Interviewer: The target is a bacterial Cupin type-2 domain-containing protein: MFIFHKETTLEDLGNGVTRRILAHDGKMMAVEVNFEQGAIGPMHNHPHEQLTYVLSGEFEFTIGEEKHVVRAGDTLYKRPNIMHGCVCLKPGTLLDTFTPVREDFLKA

The starting minibinder is: GLTGAERQAEFNEMMFRSNLMQLETMMKLVADLEPKGKKRTLGFAKAYIKMISKIKVDNPELLRRFKKAKADYKKAKAAYAVEMAARRARR

Modelled complex:
């Protein structure tokens, strides 16, 4: 399965955040998330295991009780149900990978 | 192991600390944002202050940090109002 970026749909989530659902099949999902400076990924949790790769920009992530600034090339691991969120310090893009699929993203 | 009450207290402290860390970052960043970004971030900060205030903790360090973050919010909100008034006067 090939997913070409220009064929994906950019969804405006509001408050300085946009999203593209990329590849999803079987047990895995890839999602692009774009942030303006100062935009917030609110603290939340979910049962899905998640990797995040920073494609560009600069973010301060909180994962559980740890807080670190991350930049392009950095990778984050979020175990199931761990509280996590971020603040965008410099505009950028995250690649989020989930297992299992975030079915909640596939419903309007 | 922990009792039910002890487990709840640990969860409350984790929730308080995690959300406070985001609020503190918002307060450090807000001065450097464009006006639209300042308005958006101050809106989040207000919502966070309301949410955090409902979480009961007995950790003095966290309570002191929360008090400081609330004071920082009030200053940032006042500074934003002055900035917007000055921009309107220059129109």
């Amino acid at each position: 399965m090939f997913i070409f970026h220009k064929e994906t749909t950019l969804e405006d989530l509001g408050n300085g955040v946009t999203r593209r659902i990329l590849a999803h099949d079987g047990k895995m999902m890839a999602v692009e998330v774009n942030f303006e400076q100062g935009a917030i990924g609110p603290m939340h949790n979910h049962p899905h295991e998640q990797l995040t790769y920073v494609l560009s920009g600069e973010f301060e992530f909180t994962i559980g009780e740890e807080k670190h600034v991350v930049r392009a090339g950095d990778t984050l691991y979020k175990r199931p149900n761990i509280m996590h969120g971020c603040v965008c310090l410099k505009p950028g893009t995250l690649l989020d990978t989930f297992t299992p699929v975030r079915e909640d993203f596939l419903k309007a | 192991g922990l009792t039910g009450a002890e487990r709840q207290a640990e969860f409350n402290e984790m929730m308080f600390r995690s959300n406070l860390m985001q609020l503190e970052t918002m307060m450090k960043l807000v001065a450097d944002l464009e006006p639209k970004g300042k308005k958006r971030t101050l809106g989040f900060a207000k919502a966070y202050i309301k949410m955090i205030s409902k979480i009961k903790v007995d950790n003095p360090e966290l309570l002191r940090r929360f008090k400081k973050a609330k004071a920082d919010y009030k200053k940032a909100k006042a500074a934003y109002a002055v900035e917007m008034a000055a921009r309107r006067a220059r129109r």

Designer: All structures and effects discussed here are computed predictions about the binding interface, not measurements.

Interviewer: The first step is T41V. The binder's T41, in helix 2, hydrogen-bonds to the backbone of target G38. True or false: the variant is predicted to outperform the starting design.

Designer: True, by a wide margin, so V41 is carried forward. It packs against target G38, and binder K28 gains a salt bridge to target E60. Valine resembles threonine in shape, suggesting that this spot prefers a nonpolar surface to a hydroxyl.

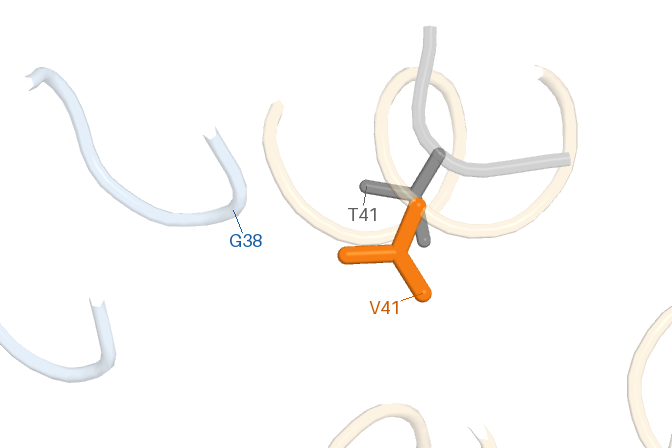
T41V beside target G38, with the old side chain gray, the new one orange and target residues blue. In every panel, a dashed line is a polar contact in that particular model; the description keeps to bonds found in a majority of the models.

Interviewer: Binder M26, in helix 1, rests on target I40. Would M26W be a gain or a loss for binding?

Designer: A large predicted loss. No reliable bound arrangement emerges, possibly because the rigid indole cannot fit where flexible methionine does.

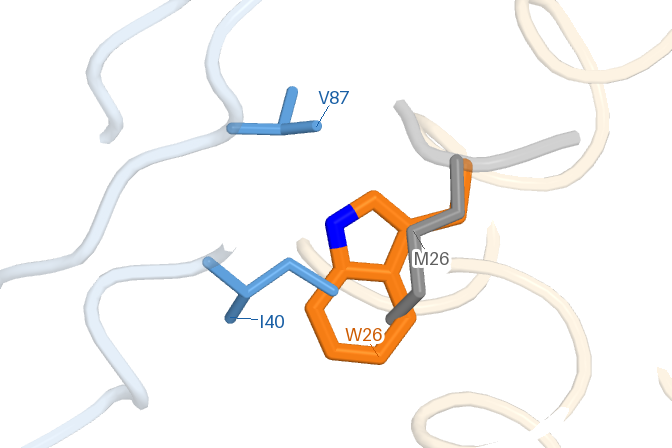
M26W with target I40 and V87.

Interviewer: Binder E24, on the same helix, only grazes target K67. Does E24Y outperform the best design so far?

Designer: No, it is predicted to fare far worse. Tyrosine finds no lasting contact, and binder M14, R17 and M21 each lose an interaction. Glutamate's charge may matter near that lysine.

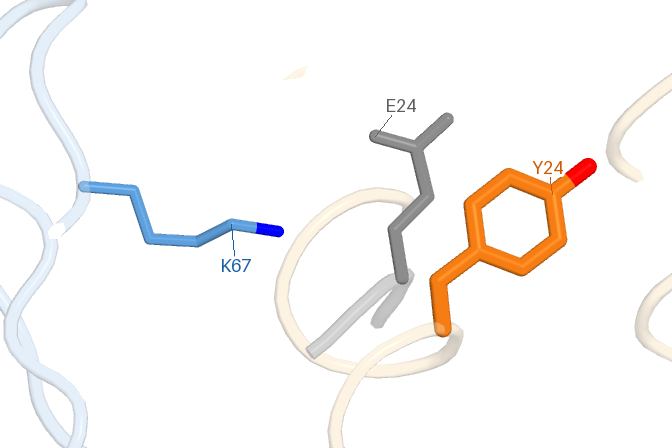
E24Y with target K67.

Interviewer: Binder F44, in helix 2, lies against target N15, A39 and I40. True or false: F44N improves predicted binding.

Designer: False, it underperforms. Asparagine still touches target I40 and hydrogen-bonds to N15 and the G38 backbone, but those bonds apparently cannot replace the ring's broad packing.

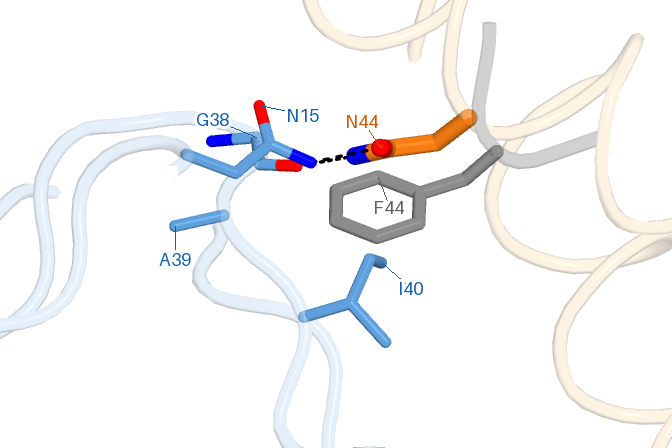
F44N with target N15, G38, A39 and I40.

Interviewer: Binder L33, in the loop between those helices, touches target Q37. Is L33I a gain or a loss?

Designer: A loss in the model. Isoleucine still meets target Q37, but binder E34 loses its backbone hydrogen bond to that residue. Branching close to the backbone may shift the loop.

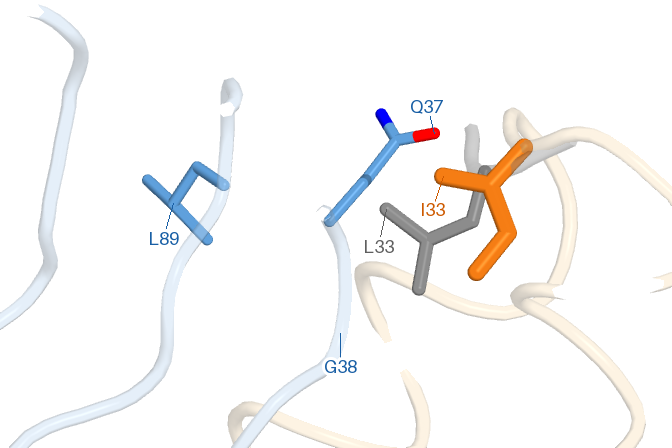
L33I with target Q37, G38 and L89.

Interviewer: Binder Q22, in helix 1, hydrogen-bonds to the backbone of target G41, M43 and C86, and packs against M43 and V87. Does Q22W bind better?

Designer: No, the prediction is much worse, with no convincing placement of the binder. Tryptophan is probably too big for such an enclosed site.

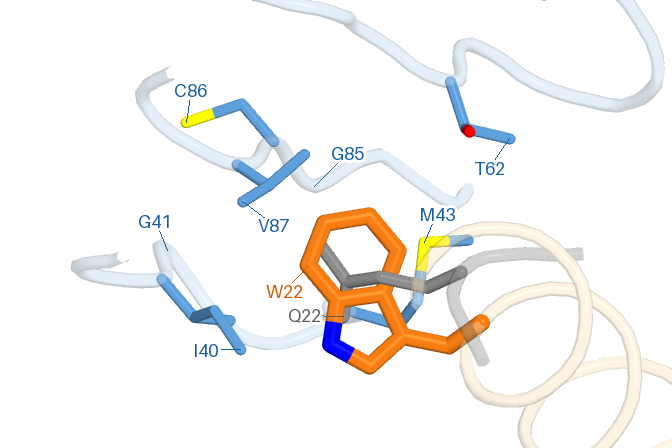
Q22W with target I40, G41, M43, T62, G85, C86 and V87.

Interviewer: Back to binder E24, at the fringe of target K67. True or false: E24Q would beat the best design so far.

Designer: False, it is predicted to fall far behind. Glutamine holds no stable contact, and binder R17 and M21 again lose interactions. Since it keeps glutamate's size, the missing negative charge is the likely cause.

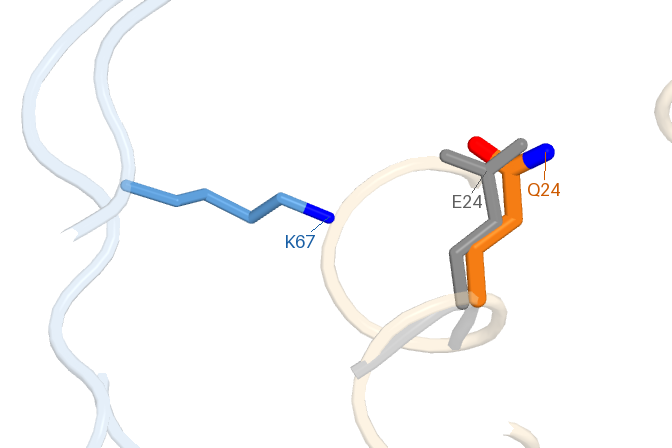
E24Q with target K67.

Interviewer: Would L33F, replacing the loop leucine that touches target Q37, be a gain or a loss?

Designer: A predicted gain, and F33 stays. The ring covers target Q37, G38 and L89. That wider reach seems to outweigh binder V41 losing touch with target G38.

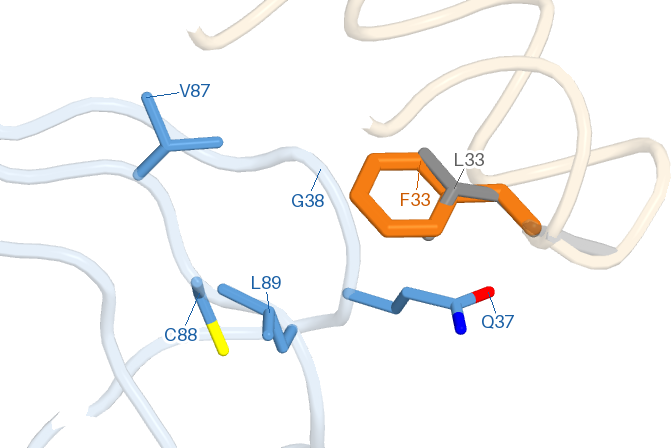
L33F with target Q37, G38, V87, C88 and L89.

Interviewer: Binder M21, in helix 1, lies across target T62, E65 and K67, with a backbone hydrogen bond to K67. Does M21L do better?

Designer: No, it underperforms in the prediction. Leucine keeps all those contacts, so they offer little explanation, though binder R40 loses its salt bridge to target E36.

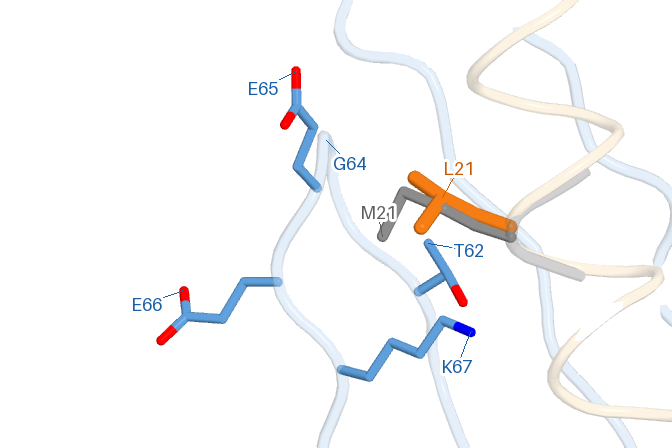
M21L with target T62, G64, E65, E66 and K67.

Interviewer: This step combines M14V, Q22N and T25K in helix 1. M14 touches target M83, Q22 bonds to the target backbone, and T25 hydrogen-bonds to target E60 and K67 while packing on E60 and V87. True or false: predicted binding improves.

Designer: False, it drops sharply, and no dependable complex is modelled. Shorter side chains may fall short of their partners, or lysine may repel target K67, but the effects cannot be separated.

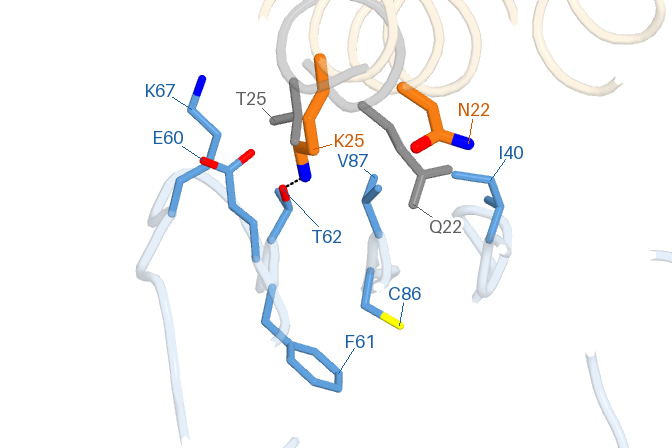
Q22N and T25K with target I40, E60, F61, T62, K67, C86 and V87.

Interviewer: Is M26I, replacing the methionine against target I40, a gain or a loss?

Designer: A computed loss. Isoleucine still touches target I40, while binder R40 loses its packing on target E36. As with tryptophan, a stiffer side chain may fit less well.

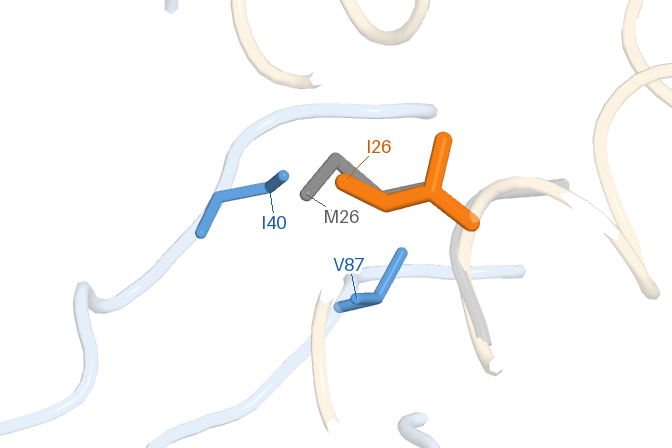
M26I with target I40 and V87.

Interviewer: Binder G37, in helix 2, just brushes target Q37 and G38. Does G37T outperform the best design so far?

Designer: No, it is predicted to do much worse. Threonine packs against target Q37, but binder F33, E34 and R40 lose contacts with target L89, Q37 and A39, respectively. The added bulk probably disrupts a close approach.

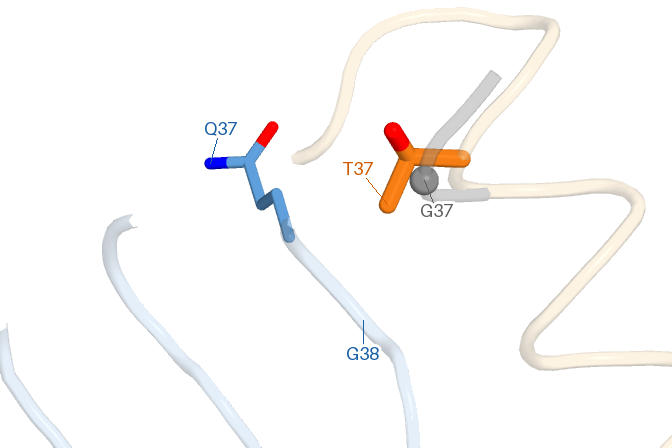
G37T with target Q37 and G38.

Interviewer: Binder E34, in the loop, makes a backbone hydrogen bond with target Q37. True or false: E34M comes out ahead.

Designer: False, predicted binding weakens. The hydrogen bond survives, so the contacts don't explain why.

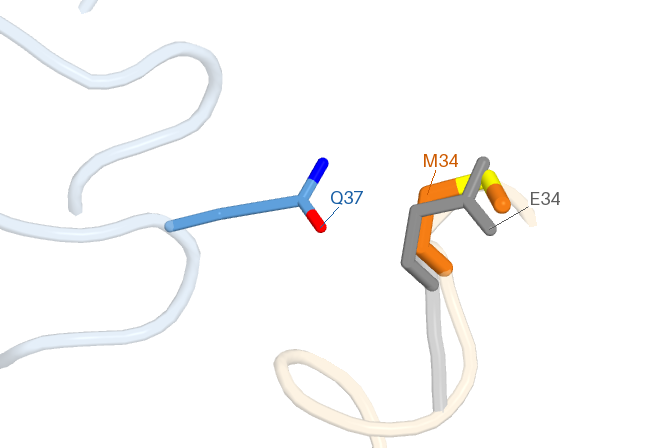
E34M with target Q37.

Interviewer: Would M21N, replacing the methionine that spans target T62, E65 and K67, be a gain or a loss?

Designer: A heavy loss in the model. Asparagine hardly reaches target K67, binder M14 and S18 leave target M83, and R17 leaves target E65. It seems too short and polar to hold this stretch of helix down.

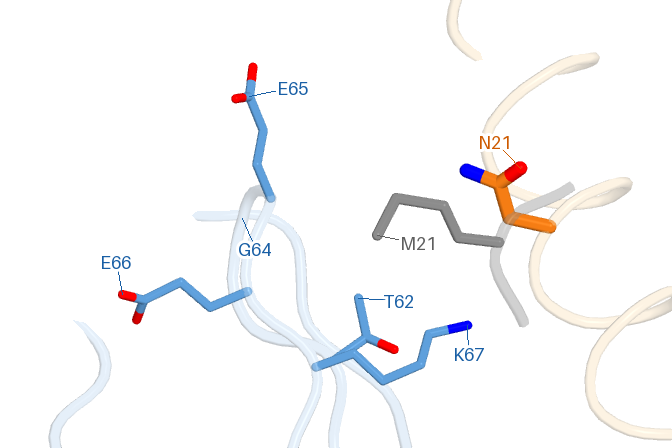
M21N with target T62, G64, E65, E66 and K67.

Interviewer: Does E34Q, at the loop residue bonded to target Q37, improve binding?

Designer: No, the two are predicted to perform about alike, so E34 stays. The backbone bond persists. Alongside E34M, this suggests that polarity matters more here than charge.

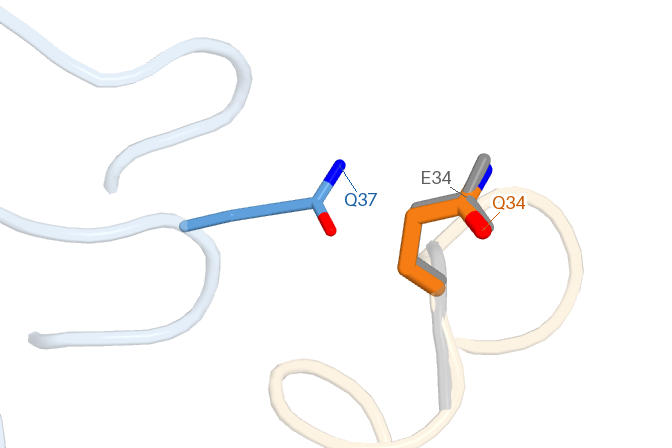
E34Q with target Q37.

Interviewer: Now M21Y, L29M and Y48V together. M21 spans target T62, E65 and K67, L29 in helix 1 touches target V87 and L89, and Y48 in helix 2 hydrogen-bonds to the target's M43 backbone. True or false: this beats the best design so far.

Designer: False, it is predicted to be far weaker. Y21 loses target K67, M29 keeps only target L89, and V48 has no consistent partner. Binder F44 also trades target N15 and A39 for P42. Any of the replacements could be responsible.

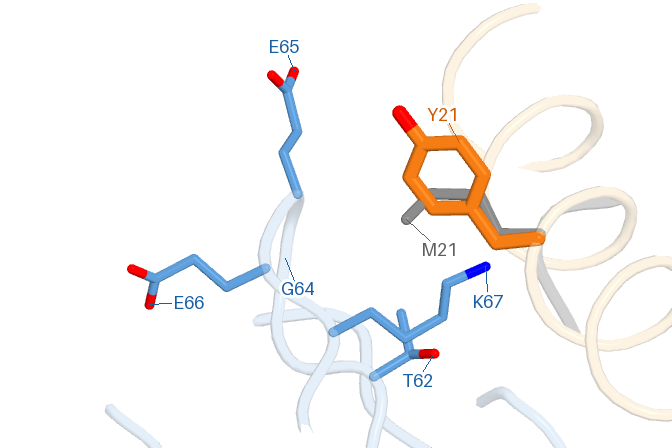
M21Y with target T62, G64, E65, E66 and K67.

Interviewer: Consider Q22L, L29Y and A47Q. Q22 bonds to the backbone of target G41, M43 and C86, L29 touches target V87 and L89, and A47 in helix 2 has no regular contact. Gain or loss?

Designer: A predicted gain, and all three are kept. L22 gives up the hydrogen bonds and nestles against target M43, G85, C86 and V87. Y29 packs on target E60 and L89 and hydrogen-bonds to E60, while Q47 makes no lasting contact. Binder V41 regains target G38. Better packing and the new bond plausibly help, but no single replacement can take the credit.

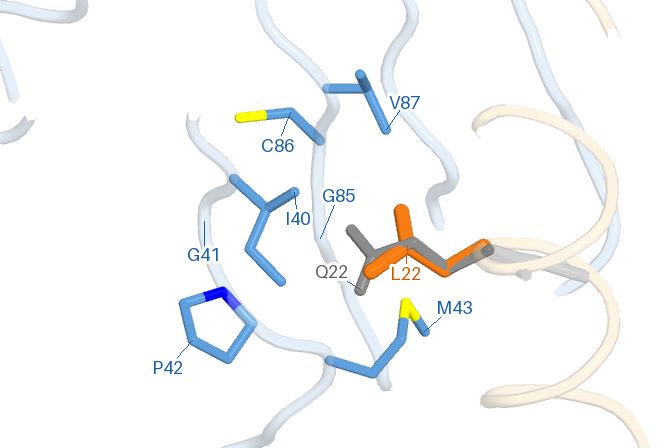
Q22L with target I40, G41, P42, M43, G85, C86 and V87.

Interviewer: Binder M21 still lies on target T62, E65 and K67. Does M21R outperform the best design so far?

Designer: No, it is predicted to underperform. Arginine forms a salt bridge with target E65 and keeps the backbone bond to K67, but stops packing against K67. Binder M15 and S18 leave target M83, and R17 leaves target E65. The ion pair apparently does not repay the lost packing.

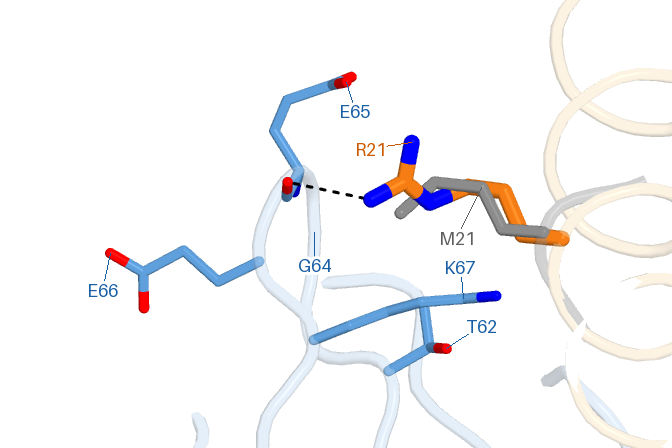
M21R with target T62, G64, E65, E66 and K67.

Interviewer: Which design is best overall?

Designer: The one carrying T41V, L33F, Q22L, L29Y and A47Q. It is predicted to bind far better than the start, with a confidently modelled interface: GLTGAERQAEFNEMMFRSNLMLLETMMKYVADFEPKGKKRVLGFAKQYIKMISKIKVDNPELLRRFKKAKADYKKAKAAYAVEMAARRARR

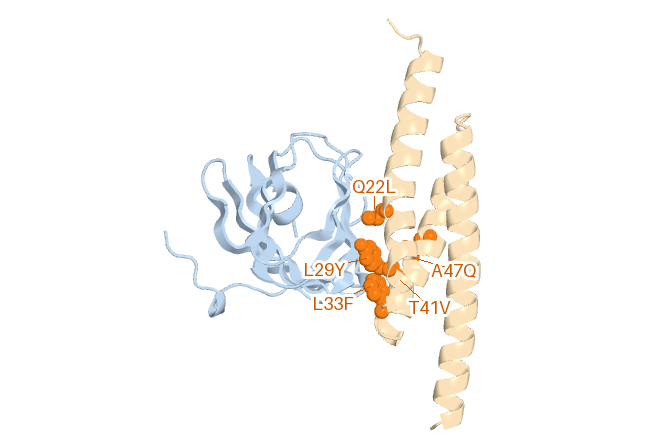
The whole final complex, with the target pale blue, the binder pale orange and side chains that differ from the start as orange spheres.

Interviewer: What does this target want from a binder?

Designer: The predictions favor close, mostly nonpolar packing on its strands. In helix 1, that means flexible methionines at binder 21, across target T62, E65 and K67, and at 26, against target I40. Binder T25 and K28 supply polar partners for target E60, and E24 keeps a negative charge near target K67. L22 and Y29 are favored too, though only as part of a combined change.

In the loop and helix 2, the predictions favor phenylalanine at binder 33 and 44, a polar residue at 34, tiny glycine at 37 and valine at 41, together covering target Q37 to I40 and neighboring N15 and L89. They disfavor tryptophan at 22 or 26, added bulk at 37, removing the charge at 24, and trading the packing of M21 or F44 for a salt bridge or hydrogen bonds.